Interviewer: How does a nanobody grip a largely helical surface where acidic and basic side chains lie among greasy ones? The target is from the retrovirus-related Pol polyprotein of transposon TNT 1-94, in rosids.

Target sequence: MKKKYQGTTRAKRQQLQLLRSEFETLRMKSGELVTDYFSQTMAIVNKMRIHDNKTEDVTIVEKILRSMTPKFNFVVCSIGKSNDIDELSIDELQSSLLIHEHKINKQGK

Starting nanobody: QVQLVESGGGLVQAEGSLRLSCLVSGDGDIDNPMGWYRQAPGKQREFVARITFFGTTRYADSVRGRFTISKDNSKKTLYLQMGSLQPEDTAVYYCRLSSSYPYWGQGTQVTVSS

Modelled complex:
């Protein structure tokens, strides 16, 4: 009984540590779509939040911003230096990045 | 693994100044957003100031214009320069590092006497 409960608690803690590491290391890949990057990021976030609900939206927003590929540097700096970043929702961030992605893709490169 | 160690608190007279320091050690990454919170006796912990990865700062209204948050990446140290201190600023001040998990320091006591 005791070892079973300790093993389950240790397994949950180890899984959460792996998820946190995965969250911190996940970055948008060259050629990856914004929607695909957000889907991967939110899958990890949702798994972490099942374990504990400690990850704040502003933490997720800032992580996404610092993980964008260099093609997004202008919009990333514009959003990241805004006084309103703490009030920005994840959905609003995704919308802004999608608009910028469309502009980049329209310009041909 | 992440350790945050505050220092620089103490007793100071009203209108005085203090500078708090928070050393980030262990696996802590100072590039994560960081901030200062405070808790007076019998009150909830409240936001004081934060600085983002991009260097953007935000302050609680009660400290705007009097406090300045900054960091020195080479020293892995977050600072809070507190000026024009009033007795209402008396609290334990906590450093916070916002990664996938919110990390807190142990706190440093600031006491402002009239």
């Amino acid at each position: 009984m005791k070892k079973k409960y300790q093993g389950t608690t240790r397994a949950k803690r180890q899984q959460l540590q792996l998820l946190r590491s995965e969250f911190e290391t996940l970055r948008m890949k060259s050629g990856e779509l914004v929607t695909d990057y957000f889907s991967q990021t939110m899958a990890i976030v949702n798994k972490m939040r099942i374990h504990d609900n400690k990850t704040e939206d502003v933490t997720i927003v800032e992580k996404i911003l610092r993980s964008m590929t260099p093609k997004f540097n202008f919009v990333v700096c514009s959003i990241g230096k805004s006084n309103d970043i703490d009030e920005l929702s994840i959905d609003e961030l995704q919308s802004s990045l999608l608009i910028h992605e469309h502009k980049i893709n329209k310009q041909g490169k | 693994q992440v350790q945050l160690v505050e220092s620089g608190g103490g007793l100071v007279q009203a209108e005085g100044s203090l500078r708090l320091s928070c050393l980030v050690s262990g696996d802590g990454d100072i590039d994560n957003p960081m901030g200062w919170y405070r808790q007076a006796p019998g009150k909830q912990r409240e936001f004081v100031a934060r600085i983002t990865f991009f260097g953007t700062t935000r302050y609680a209204d009660s400290v705007r214009g009097r406090f300045t948050i900054s960091k020195d990446n080479s020293k892995k140290t977050l600072y809070l320069q507190m000026g024009s201190l009033q007795p209402e600023d008396t609290a334990v001040y906590y450093c916070r590092l916002s990664s996938s998990y919110p990390y807190w320091g142990q706190g440093t006591q600031v006491t402002v006497s009239s």

Designer: It has to bury nonpolar surface without stranding charges. All structures and binding effects here are computed, and none has been tested experimentally. Numbering runs sequentially along each chain, not by an antibody scheme. Changes are always in the binder, and each variant is compared with the reference, the best design so far.

Interviewer: Y101 in CDR3 rests against target R20 and K54. True or false: Y101Q alters binding very little.

Designer: True, as predicted, so the reference stays. Glutamine loses K54 but hydrogen-bonds to R20, perhaps an even trade.

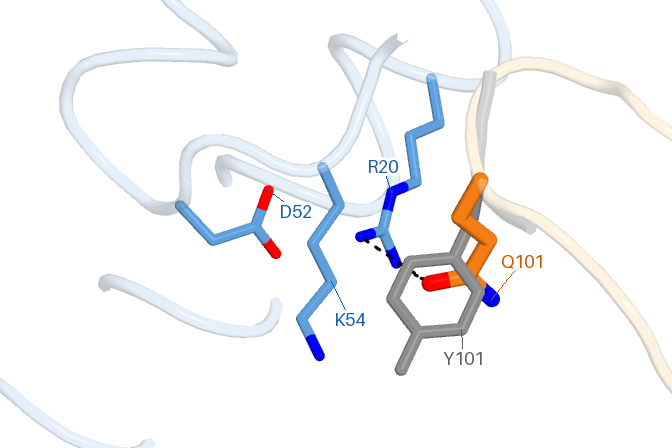
Y101Q near target R20, D52 and K54, with the old side chain gray, the new one orange and target residues blue. The close-ups each come from a single predicted structure, whose polar contacts are dashed; a bond that most other predictions lack is treated as absent in the text.

Interviewer: N32 in CDR1 hydrogen-bonds to target R66. How does N32F affect the favourability of binding?

Designer: It rises sharply in the prediction, making this the reference. The ring lies against target F23, E24, T59 and K63, probably burying surface that asparagine cannot cover. Binder D31 takes over hydrogen bonding to R66 through its backbone, although binder R50 loses its salt bridge to target E62.

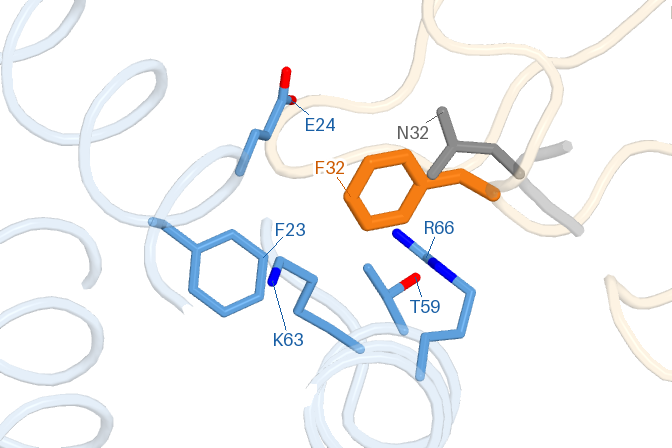
N32F among target F23, E24, T59, K63 and R66.

Interviewer: R58 in CDR2 bonds to target D86 and the N83 backbone, and S98 in CDR3 to target E56 and T59. Is the binder worse after R58K with S98A?

Designer: No, it is predicted to bind better, and both carry forward. K58 only grazes D86, while A98 keeps just the backbone bond to T59. Binder P33 gains contact with target E62, but the contacts don't really explain the improvement.

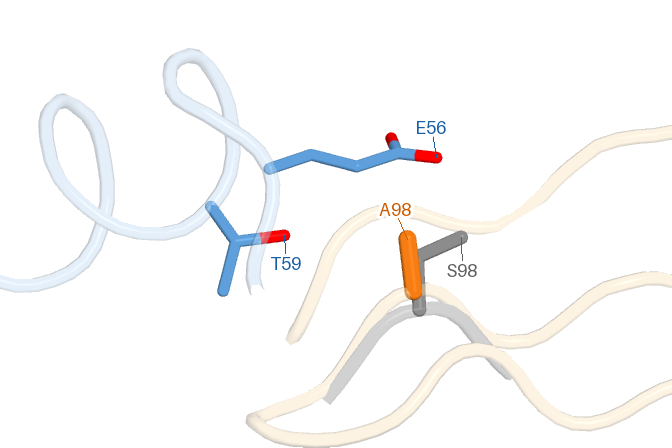
S98A beside target E56 and T59.

Interviewer: F53 in CDR2 touches target E62 and R66. S100 in CDR3 meets target R20 and F23 and hydrogen-bonds to E24 and T55. Is F53Y with S100L likely to hurt?

Designer: Yes, predicted binding weakens. Tyrosine keeps the same partners, but leucine cannot make serine's hydrogen bond to E24. Binder F32 also loses target F23, K63 and R66, which may matter.

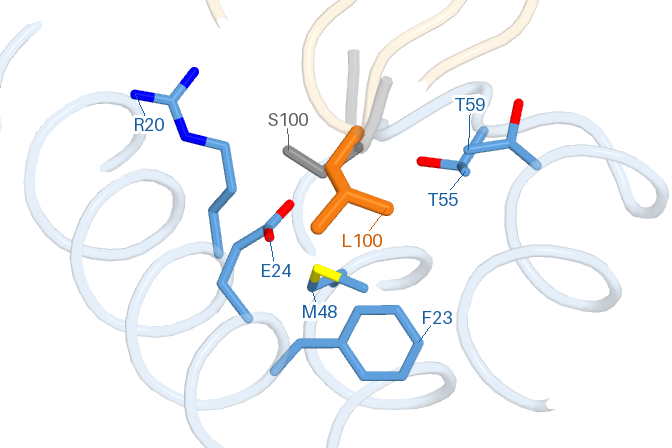
S100L with target R20, F23, E24, M48, T55 and T59.

Interviewer: In CDR2, T52 touches target E62, and F54 lies on target L65, V76 and G80. Does T52S with F54Y push affinity up or down?

Designer: Down, by prediction. Serine nearly loses E62, while tyrosine adds target K81. The missing methyl may loosen the fit, or the new hydroxyl may suit a nonpolar patch poorly; this pair cannot separate them.

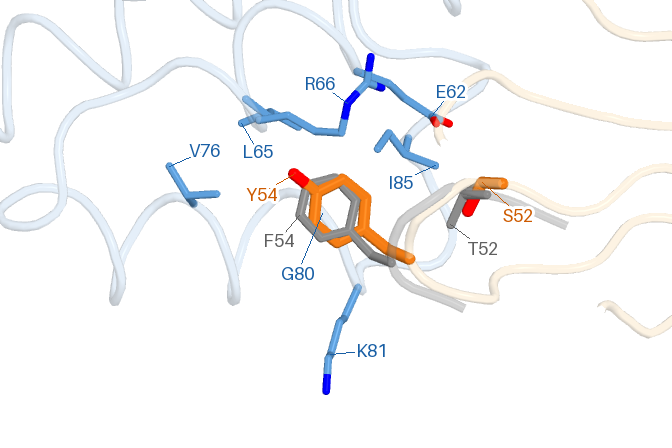
F54Y and T52S near target E62, L65, V76, G80 and K81.

Interviewer: The reference still has S100 bonded to target E24. True or false: S100L alone makes little difference.

Designer: False; modelled binding deteriorates. The E24 bond disappears and binder F32 loses the same partners as before, so those losses don't require F53Y. In this pose, leucine seems to crowd the neighbouring ring.

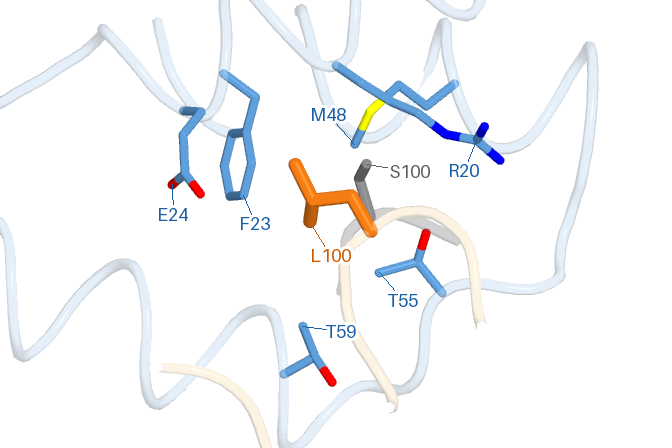
S100L beside target R20, F23, E24, T55 and T59.

Interviewer: F32 touches target F23, E24, T59, K63 and R66. What does F32L do to the favourability of binding?

Designer: It is predicted to fall steeply, with no reliable pose to inspect. Being hydrophobic seems insufficient here; the broad, flat ring may be what fits.

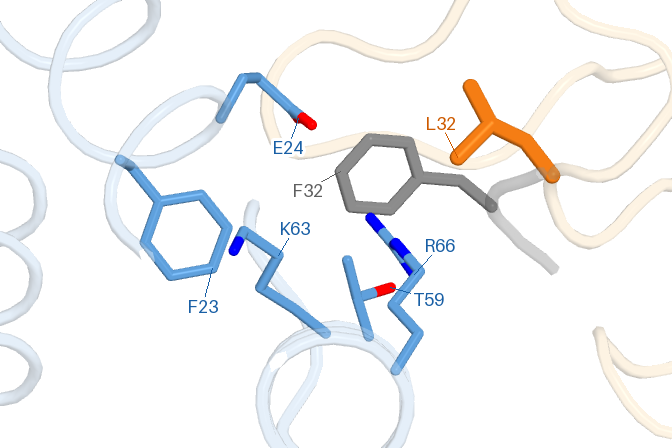
F32L with target F23, E24, T59, K63 and R66.

Interviewer: D31 in CDR1 and F53 both lean on target R66, and F53's backbone bonds to target E62. Is the binder worse with D31Q and F53H?

Designer: No, it is expected to bind about the same, and the reference stands. Those contacts all survive, suggesting neither depends closely on the side chain's identity.

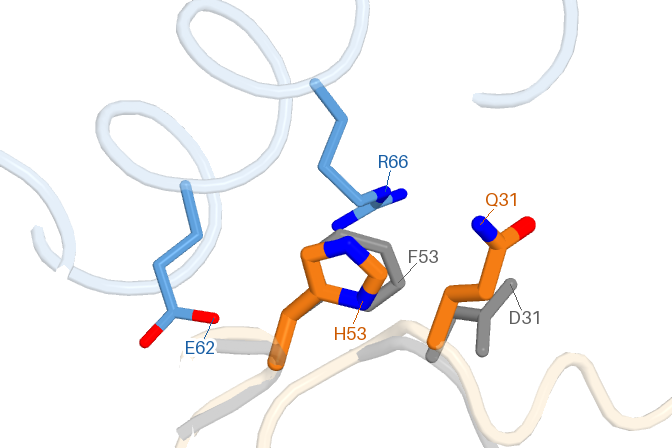
F53H and D31Q beside target E62 and R66.

Interviewer: R50 in CDR2 forms a salt bridge with target D86, and F54 covers target L65, V76 and G80. Should R50H with F54L hurt?

Designer: Yes, it likely does, according to the model. Histidine, shorter and mostly neutral, loses the bridge. Leucine meets target G80 and K81 but leaves L65 and V76. Either loss could be responsible.

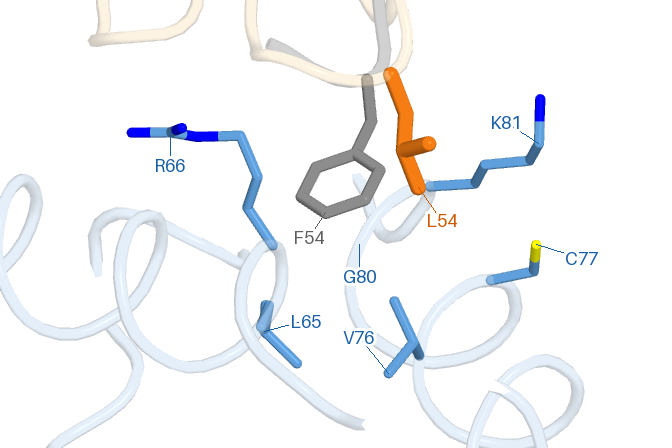
F54L near target L65, V76, G80 and K81.

Interviewer: Back at F32, with its ring between target F23 and K63, does F32R move affinity up or down?

Designer: Far down in the prediction, and the complex has no trustworthy arrangement. Arginine has bulk, but would bring positive charge near target K63 and R66. Like leucine and asparagine, it also lacks an aromatic ring.

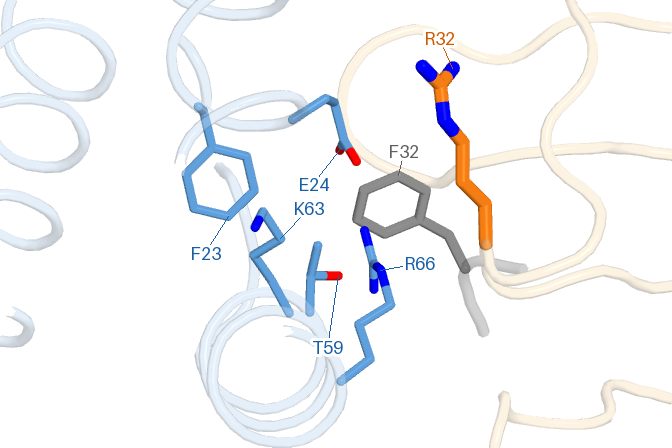
F32R among target F23, E24, T59, K63 and R66.

Interviewer: T56 in CDR2 hydrogen-bonds to the target backbone at G80 and K81, while S100 holds target E24 and T55. True or false: T56K with S100L leaves binding much the same.

Designer: False; predicted binding improves, and this becomes the reference. The pose shifts. K56 bonds to the target's N83 backbone and touches I85, while L100 settles among target F23, I44, V45 and M48, keeping its backbone bond to T55. Binder R50 gains a salt bridge to target E56. Leucine was unfavourable alone, so the shift plausibly gives it a hydrophobic home, but T56K is never seen separately.

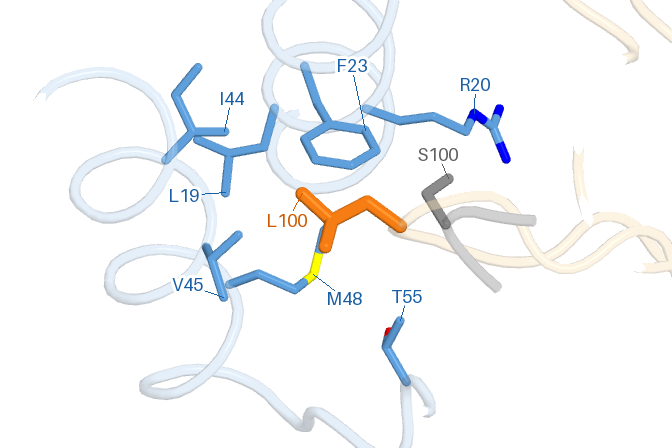
S100L among target L19, F23, I44, V45, M48 and T55.

Interviewer: R96 in CDR3 just brushes target K54, and L100 occupies that hydrophobic pocket. How does favourability respond to R96T with L100I?

Designer: Computed favourability drops greatly. T96 has no lasting contact, the pose shifts, and I100 lies by target L16 and R20 instead. Isoleucine branches nearer the backbone and may fit the pocket badly, though R96T could contribute.

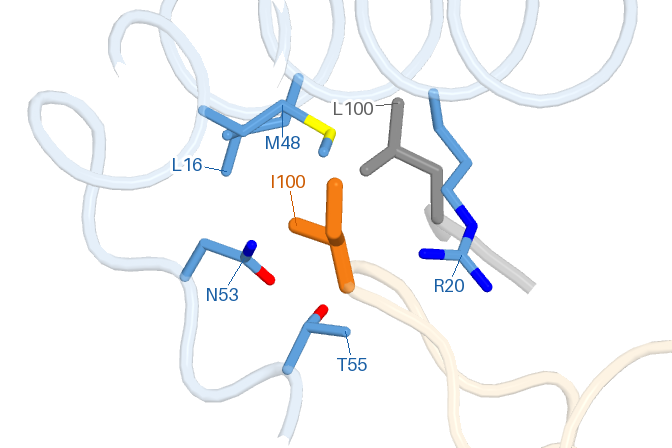
L100I near target L16, R20, M48 and T55, with the old binder laid onto the new pose.

Interviewer: R50 bridges to target E56 and D86. Y101 now spans target R13, L16, Q17, R20 and M48. Is the binder worse after R50P with Y101F?

Designer: Yes, far worse by prediction, with no dependable pose. Proline removes the charge and could distort its strand. That seems more disruptive than losing a hydroxyl, but neither change is isolated.

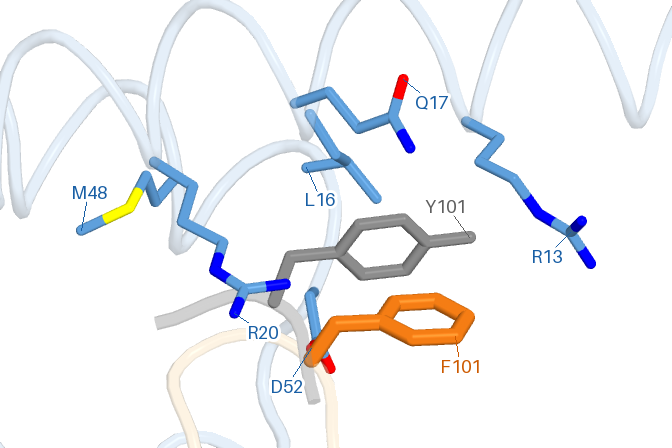
Y101F with target R13, L16, Q17, R20 and M48.

Interviewer: Starting from those same contacts, is R50Q with Y101V likely to hurt?

Designer: Yes, the modelled interaction weakens. Glutamine loses both salt bridges, and valine no longer reaches target R13 or Q17. Binder K56 picks up target D86, apparently without making up for the lost charge and coverage.

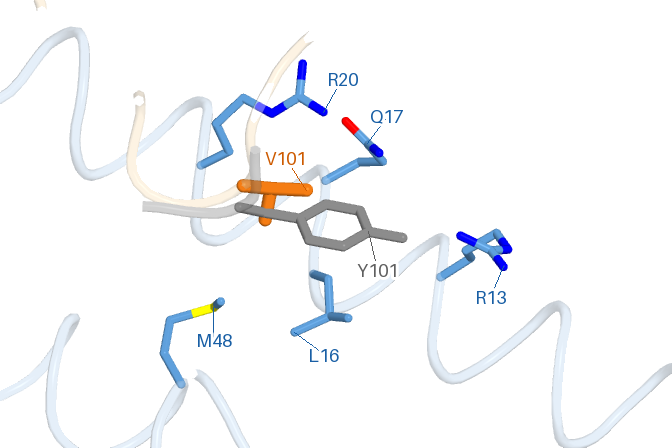
Y101V beside target R13, L16, Q17, R20 and M48.

Interviewer: T52 touches target V58 and hydrogen-bonds to E62, while P102 in CDR3 skims target R20. Does T52V with P102A raise or lower affinity?

Designer: It lowers predicted affinity. Valine keeps both neighbours but has no hydroxyl for E62, and A102 makes no stable contact. Losing that bond or proline's stiffness could explain it.

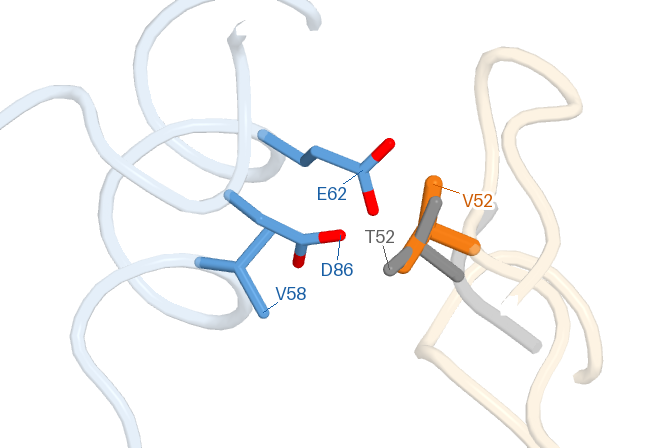
T52V near target V58, E62 and D86.

Interviewer: P33 in CDR1 rests on target T59, and Y103 in CDR3 lies against target R20 and hydrogen-bonds to it. True or false: P33R with Y103R changes little.

Designer: False; predicted binding deteriorates badly. R33 forms salt bridges with target E62 and D86, but the pose shifts, R103 loses touch, and binder D29 and D31 lose their bonds to target R66. New charge pairs apparently cannot offset the disruption.

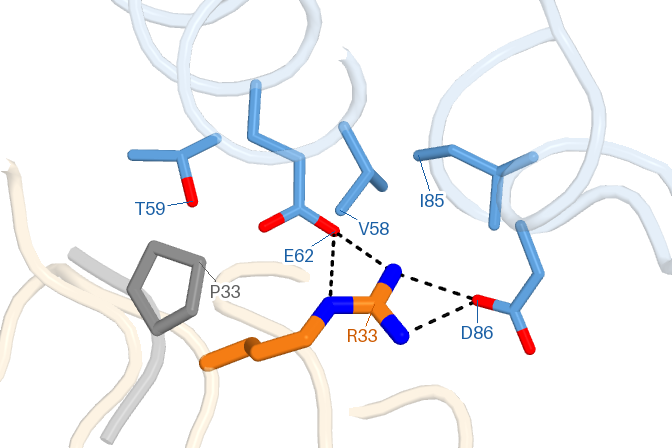
P33R among target V58, T59, E62 and D86.

Interviewer: D29 in CDR1 touches target E24 and forms a salt bridge with R66, which D31's backbone also holds. How do D29F and D31E affect favourability?

Designer: It falls a long way in the model. F29 finds no steady partner, E31 hardly meets R66, and binder F32 loses target F23 and K63. The aspartates may help position the loop that carries the ring.

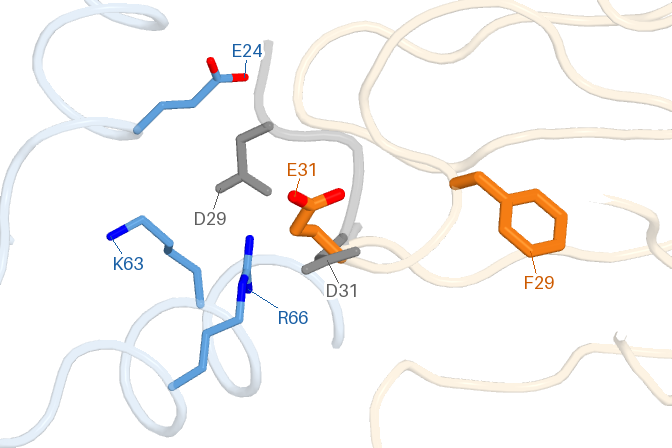
D31E and D29F near target E24, K63 and R66.

Interviewer: Which design comes out best overall?

Designer: The one carrying N32F, R58K, S98A, T56K and S100L. It is predicted to bind far better than the start, with a confidently modelled interface.

Its sequence: QVQLVESGGGLVQAEGSLRLSCLVSGDGDIDFPMGWYRQAPGKQREFVARITFFGKTKYADSVRGRFTISKDNSKKTLYLQMGSLQPEDTAVYYCRLASLYPYWGQGTQVTVSS

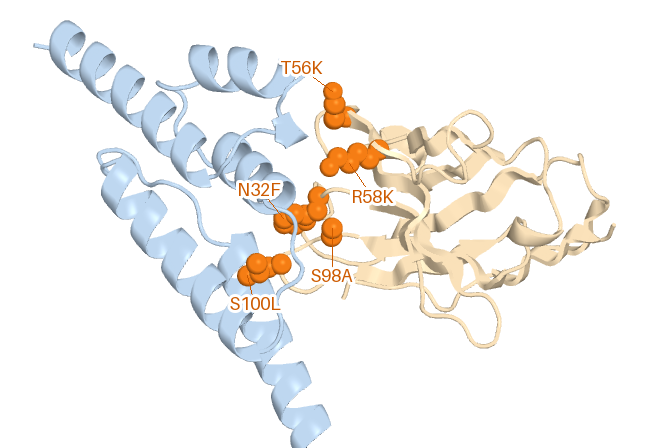
The whole final complex, with the target pale blue, the binder pale orange and side chains that differ from the start as orange spheres.

Interviewer: So what does this target want from a binder?

Designer: The predictions most clearly favor an aromatic ring at binder position 32, against target F23, E24, T59 and K63. They favor leucine at 100, in the pocket of target F23, I44, V45 and M48, but only as seen alongside lysine at 56.

Evidence from paired changes is less direct. It favors binder F54 over target L65 and G80, and Y101 and Y103 around target R20. For polar contacts, it favors binder R50 reaching target E56 and D86, T52 bonding to target E62, and D29 paired with target R66. Position 53 appears more forgiving.

The predictions argue against leucine or arginine at 32, against removing the charges at 29 or 50, and against accepting a new salt bridge when it displaces the surrounding contacts.